Engineer: The target is Cmr5, a CRISPR type III-B/RAMP module-associated protein from Thomasclavelia, possibly just one domain of it: MNKKNVNAYITTAYDALKDSSMVENNKLTDNYKAQISAFGASIIMGNVKTAIAYFCKNKDKEVIMKVIYKTLKKGSDLKKITGADLFNDVVNETYSKDDVLEAAIAIKLAMNLFEDVEQNRVDE

The starting binder is a nanobody: QVQLVESGGGLVQAGGSLRLSCAASGFTFPIVAVYWYRQAPGKEREWVAAIIAFIDRTEYADSVKGRFTISRDNAKNTVYLQMNSLKPEDTAVYYCYVKSLGKYWGQGTQVTVSA

Modelled complex:
Amino acid sequence: MNKKNVNAYITTAYDALKDSSMVENNKLTDNYKAQISAFGASIIMGNVKTAIAYFCKNKDKEVIMKVIYKTLKKGSDLKKITGADLFNDVVNETYSKDDVLEAAIAIKLAMNLFEDVEQNRVDE
Amino acid sequence: QVQLVESGGGLVQAGGSLRLSCAASGFTFPIVAVYWYRQAPGKEREWVAAIIAFIDRTEYADSVKGRFTISRDNAKNTVYLQMNSLKPEDTAVYYCYVKSLGKYWGQGTQVTVSA
């Protein structure tokens, strides 16, 4: 995996998260860090097509697939894309397994730029 | 030792302006992002603005968009919140919050906007 590719996705991943239902008022609306990690593990333990299909069947997780697709396809409109778009573009080899993994990693890193579900004061 | 010092608060009439500063020192790792939050008596703390140095972005809560501007001076390691067209509803203690390797809060500075 190329760190330069992940870095190139981070700004797009931030914008995709900010514009999605995953973020409201600079705050993650659910425990999406765990879910994106589970998605990455599903690709590694199985395959990318199966992992995407599994996440698309759950309405609460499909938003993650939409954000991945927007991260990969700069300029796409979250309101007009679905998890099926990501699946189709992996099947037709527009995006590789590594592209999807790199986007998922960039999204997880960008999540650190928002508040978690519950914000507590940290004194150090 | 990490320190965050907010300043620039005070009493101002509605329609007036204030500029808050958040001076940071003692950080051994790069500052990733700086945020402004505010908390009025009896209310939950709310996010106001962010400057995310890593990706060169500024963001604002809808309630302050167009009136407040966040900026930074890297040479002074200081972030500013320029608050224009102030309203009584903006009355609160304003906190800077710095994300680096950890999460750090300032002590707060009081802003009071009289009608």
């Amino acid at each position: 995996m190329n760190k330069k590719n992940v870095n190139a996705y981070i700004t797009t991943a931030y914008d995709a998260l900010k514009d999605s239902s995953m973020v409201e008022n600079n705050k993650l609306t659910d425990n999406y860090k765990a879910q994106i990690s589970a998605f990455g593990a599903s690709i590694i333990m199985g395959n990318v097509k199966t992992a995407i299909a599994y996440f698309c069947k759950n309405k609460d997780k499909e938003v993650i697939m939409k954000v991945i697709y927007k991260t990969l396809k700069k300029g796409s409109d979250l309101k007009k894309i679905t998890g099926a778009d990501l699946f189709n573009d992996v099947v037709n080899e527009t995006y590789s397994k590594d592209d999807v993994l790199e986007a998922a990693i960039a999204i997880k890193l960008a999540m650190n730029l928002f508040e978690d579900v519950e914000q507590n004061r940290v004194d150090e | 030792q990490v320190q965050l010092v907010e300043s620039g608060g005070g009493l101002v009439q509605a329609g007036g302006s204030l500029r808050l500063s958040c001076a940071a020192s003692g950080f051994t790792f790069p500052i990733v992002a700086v945020y402004w939050y505010r908390q009025a008596p009896g209310k939950e703390r709310e996010w106001v603005a962010a400057i995310i140095a890593f990706i060169d972005r500024t963001e604002y809560a809808d309630s302050v968009k167009g009136r407040f501007t966040i900026s930074r001076d890297n040479a002074k390691n200081t972030v500013y919140l320029q608050m224009n067209s102030l309203k009584p509803e903006d009355t609160a203690v304003y906190y800077c919050y710095v994300k680096s390797l950890g999460k750090y809060w300032g002590q707060g500075t009081q802003v009071t906007v009289s009608a």

How does it sit?

Analyst: All structures and outcomes here are computed, not measured. Numbering runs sequentially along each chain, not by an antibody scheme. The binder's CDR2 lies against helical target residues: F54 meets I10, I55 meets T11 and Y14, I52 meets Y14 and L113, and E59 meets Y14 and K18, while R57 forms a salt bridge with D15.

From CDR1, Y35 rests against target N26 and hydrogen-bonds to the L113 backbone. In the framework, W47 covers target N25 and N26, while Y37 and R45 engage E115. From CDR3, K99 bonds to the backbone of target N112 and F114, and K103 pairs with D116.

Engineer: What happens with I55T and R57K in the binder?

Analyst: The pair is predicted to be deleterious, so the starting design stays. The mutant cannot be placed reliably. Threonine brings a hydroxyl to where I55 met target T11 and Y14, and lysine offers D15 fewer hydrogen-bond donors than arginine. Either could matter.

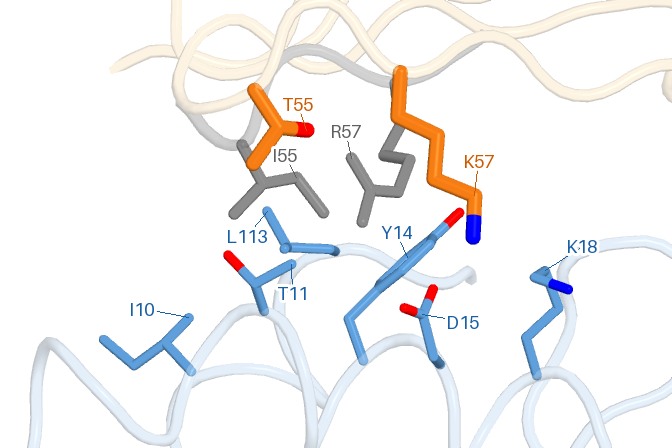
I55T and R57K, overlaid on the earlier pose near target T11, Y14 and D15, with old side chains gray, new ones orange and target residues blue. Only one of the repeated predictions is pictured each time, with dashes for its possible hydrogen bonds; the text follows the consensus of the predictions, so the two can differ.

Engineer: And E59D with L101R?

Analyst: Together they are predicted to be beneficial, making this the best design so far. The shorter D59 stays against target K18 but leaves Y14, which binder R57 now touches. Position 101, in CDR3, has no stable contact before or after. Neither mutation can be credited alone.

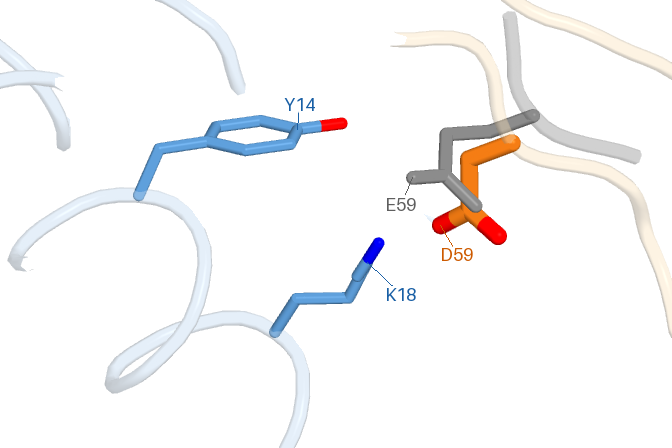
E59D beside target Y14 and K18.

Engineer: What does V32P do in CDR1?

Analyst: It is predicted to be beneficial and is carried forward. The contacts don't explain why: valine only grazed target L113, proline has no lasting partner, and binder F54 and K99 lose their links to I10 and N112. Proline may stiffen the loop in a useful shape.

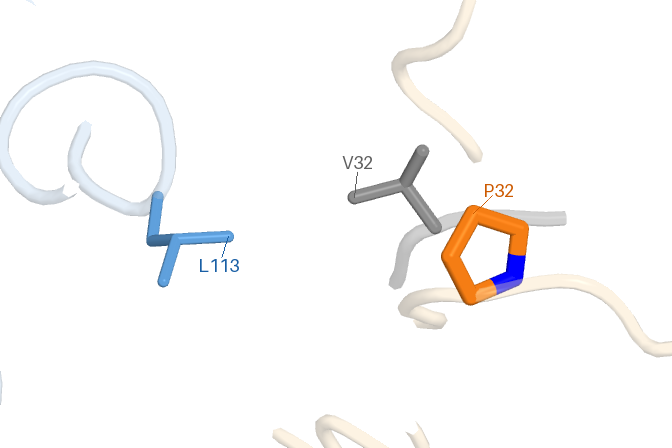
V32P near target L113.

Engineer: How about Y35S and I55V?

Analyst: That mutant is predicted to be strongly deleterious and is dropped. No dependable binding mode emerges. Serine probably cannot span the distance from which tyrosine reached target N26 and the L113 backbone, and valine offers T11 and Y14 less nonpolar surface.

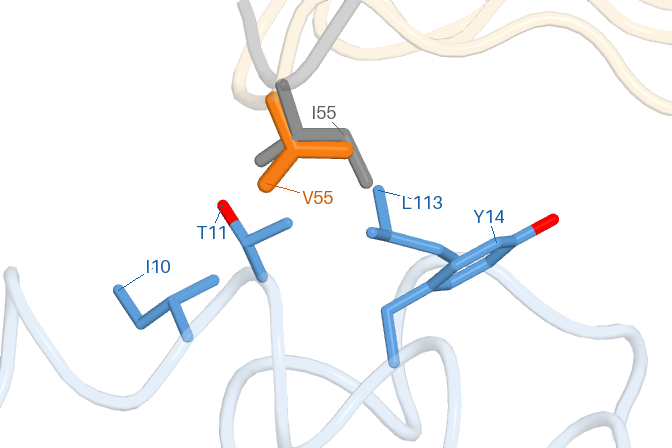
I55V among target I10, T11, Y14 and L113.

Engineer: What about F54G and T58V in CDR2?

Analyst: These are predicted to be neutral, so the best design so far stands. F54's contact with target L113 and T58's faint one with K18 disappear, while binder Y37 bonds to N26 and Y97 to E115. The ring at 54 seems dispensable, unless those gains mask its loss.

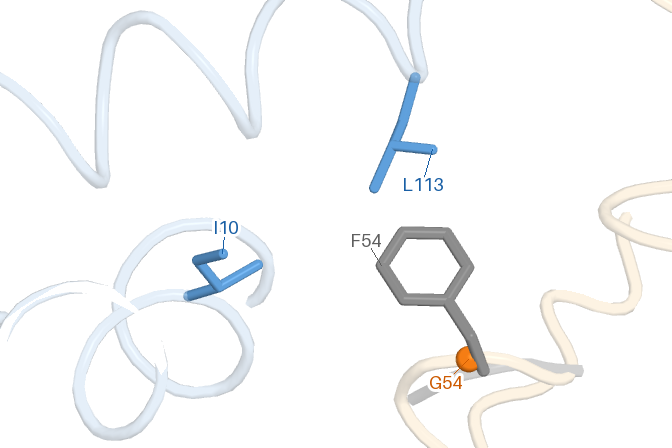
F54G near target I10 and L113.

Engineer: Suppose I52Q is paired with I55T.

Analyst: The prediction is strongly deleterious, and neither is kept. The mutant's placement is uncertain. Both isoleucines lay against target Y14, with I52 also reaching L113. Polar replacements would plausibly pay to shed water there without finding good hydrogen-bond partners.

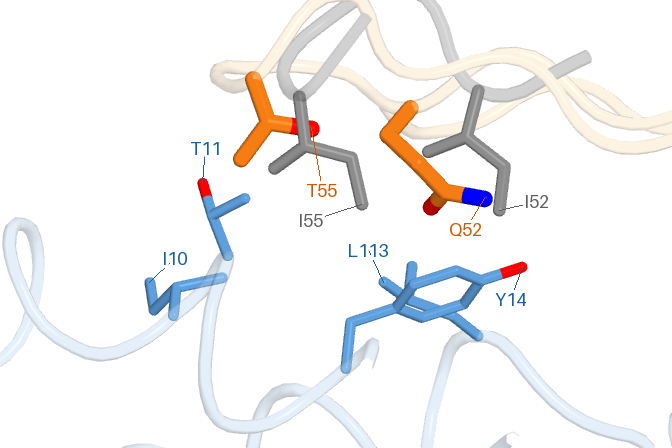
I52Q and I55T by target I10, T11, Y14 and L113.

Engineer: And I52N with R57F?

Analyst: This combination is predicted to be highly deleterious and is discarded. It yields no trustworthy pose. Asparagine puts an amide at the hydrophobic contact with target Y14 and L113, while phenylalanine cannot reproduce arginine's salt bridge to D15. Their shares of the loss are unknown.

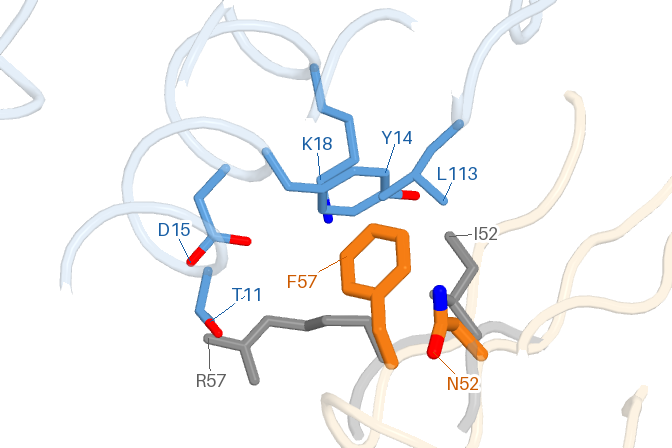
I52N and R57F, overlaid on the earlier pose near target Y14, D15 and L113.

Engineer: What does K99S do alone?

Analyst: It is predicted to be deleterious, so lysine stays. In the best design so far, K99 sits near the like charge of target K33, and serine makes no persistent contact, so the contacts don't account for the loss. Perhaps lysine's reach toward the target backbone, seen at the start, still matters.

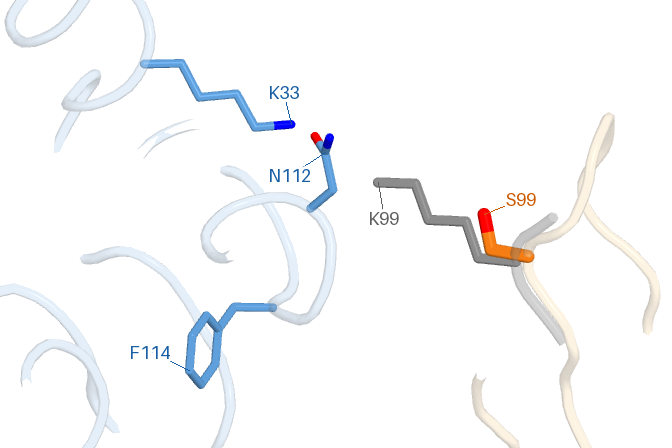
K99S near target K33, N112 and F114.

Engineer: How do I52L and F54E fare?

Analyst: They are predicted to be beneficial, and both join the best design so far. Leucine keeps the hydrophobic contact with target Y14 and L113, while E54 only brushes L113. Binder Y37, R45 and W47 gain contacts with target N26, N25 and K18 respectively, though I55, R57 and D59 give up some packing. The gain may reflect slightly different seating, and belongs to the pair.

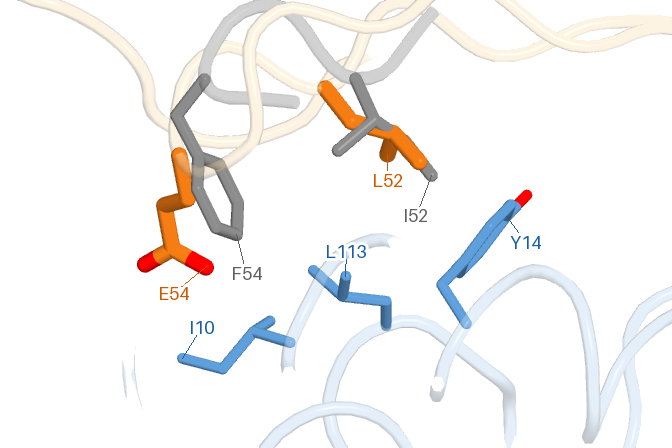
I52L and F54E by target I10, Y14 and L113.

Engineer: What about Y35F?

Analyst: It is predicted to be strongly deleterious and is not adopted. Phenylalanine touches target L113 but loses the hydrogen bond to its backbone and the contact with N26. The pose shifts, and binder Y97 loses its bond to E115. Since only a hydroxyl is removed, that group likely helps hold the binder in position.

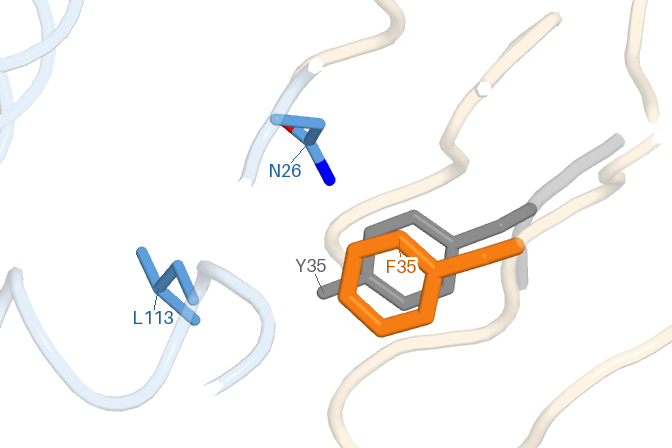
Y35F beside target N26 and L113.

Engineer: And R57P?

Analyst: A strongly deleterious effect is predicted, so arginine remains. The mutant has no well-defined placement. R57 lay against target T11 and paired with D15. Proline lacks that reach and charge, and may also distort CDR2.

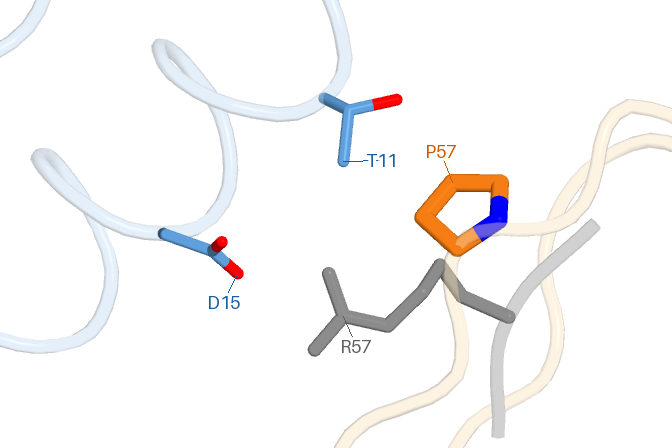
R57P near target T11 and D15.

Engineer: What happens with K103H?

Analyst: That is predicted to be deleterious and is left behind. K103 now forms a salt bridge with target E115, whereas histidine rests against R121. Binder Y97 also lets go of E115, though Y37 bonds to it. A shorter, mostly uncharged side chain probably suits this acidic partner less well.

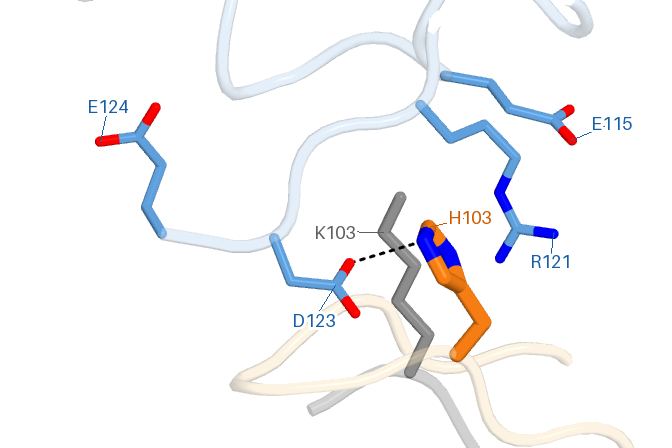
K103H near target E115 and R121.

Engineer: How about L52V with I55L?

Analyst: The result is predicted to be neutral, leaving the best design so far unchanged. V52 still meets target Y14 and L113, and L55 keeps I10 and Y14 while trading L113 for T11. Binder R57 gains packing as the framework loses bonds to N25. This patch appears to tolerate some reshuffling of aliphatic side chains.

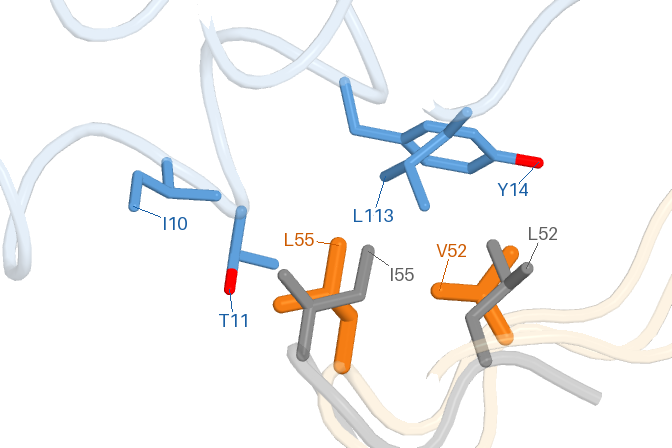
L52V and I55L among target I10, T11, Y14 and L113.

Engineer: And L52I with K99N?

Analyst: This mutant is predicted to be strongly deleterious and is set aside. Isoleucine preserves the contacts with target Y14 and L113. Asparagine loses the bonds that K99 makes to the N112 and F114 backbone in the best design so far, and binder Y97 and K103 release E115. Given K99S, I suspect position 99, though this pair doesn't isolate it.

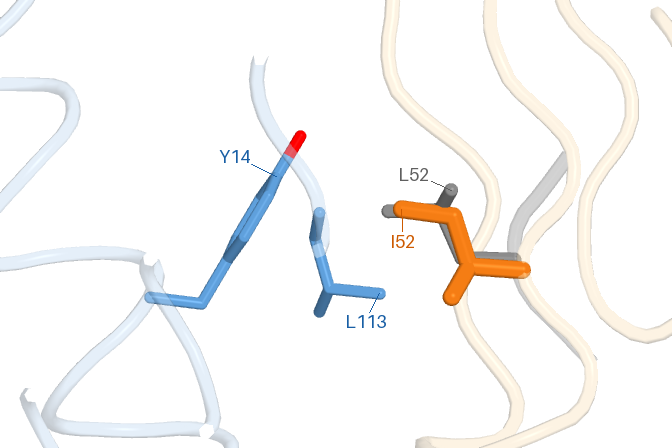
L52I beside target Y14 and L113.

Engineer: What does Y35I do?

Analyst: It is predicted to be highly deleterious, so tyrosine stays. No convincing pose is found. Isoleucine has neither the ring that met target N26 nor a hydroxyl for the L113 backbone. With the serine and phenylalanine mutants, this suggests the site needs both reach and a hydrogen-bond donor.

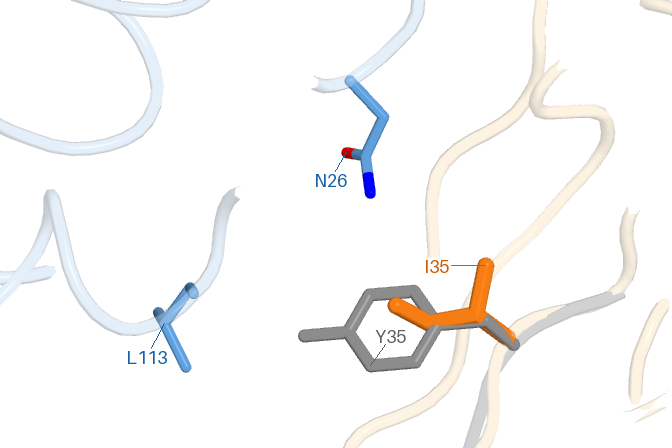
Y35I, overlaid on the earlier pose near target N26 and L113.

Engineer: What about D59Q and Y97H?

Analyst: Together they are predicted to be strongly deleterious, and neither is retained. In the best design so far, D59 hydrogen-bonds to target Y14 and forms a salt bridge with K18; glutamine merely touches both. H97 keeps the bond to E115 but loses tyrosine's packing against it. The missing charge at 59 is a plausible cause, but either mutation could contribute.

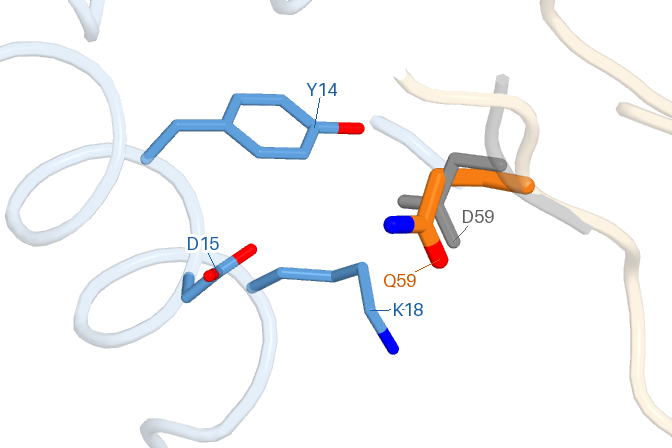
D59Q near target Y14, D15 and K18.

Engineer: Which design is best overall?

Analyst: The one carrying V32P, I52L, F54E, E59D and L101R. It is predicted to be far better than the start, with moderate confidence in its interface. Its sequence is: QVQLVESGGGLVQAGGSLRLSCAASGFTFPIPAVYWYRQAPGKEREWVAAILAEIDRTDYADSVKGRFTISRDNAKNTVYLQMNSLKPEDTAVYYCYVKSRGKYWGQGTQVTVSA

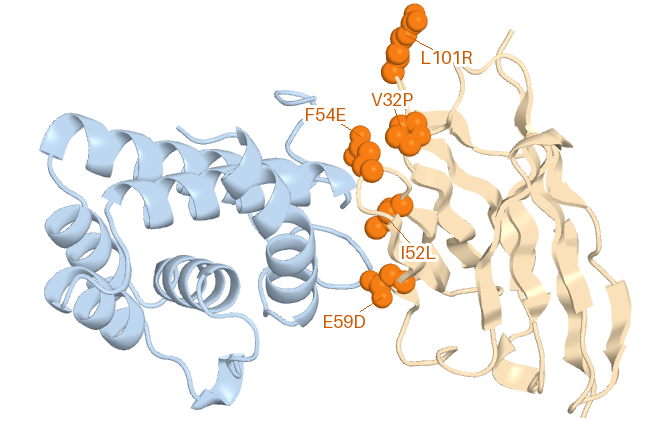
The final complex, with the target pale blue, the binder pale orange and side chains that differ from the start as orange spheres.

Engineer: So what does this target want from a binder?

Analyst: The predictions favor aliphatic side chains at binder positions 52 and 55, covering target I10, Y14 and L113. Beside that patch they favor complementary charges: R57 for target D15 and D59 for K18. They favor tyrosine at 35, bonding to the L113 backbone, with binder Y37, R45 and W47 along target N25 and N26. In CDR3, they favor K99 reaching the backbone of target N112 and F114, and Y97 and K103 holding E115. Proline at 32 helps without a stable contact, and 54 need not be aromatic.

They disfavor removing the hydroxyl at 35, shortening either of those lysines, or placing proline at 57. Polar residues at 52 or 55 and loss of the acid at 59 also look unfavorable, though that evidence comes only from paired mutations.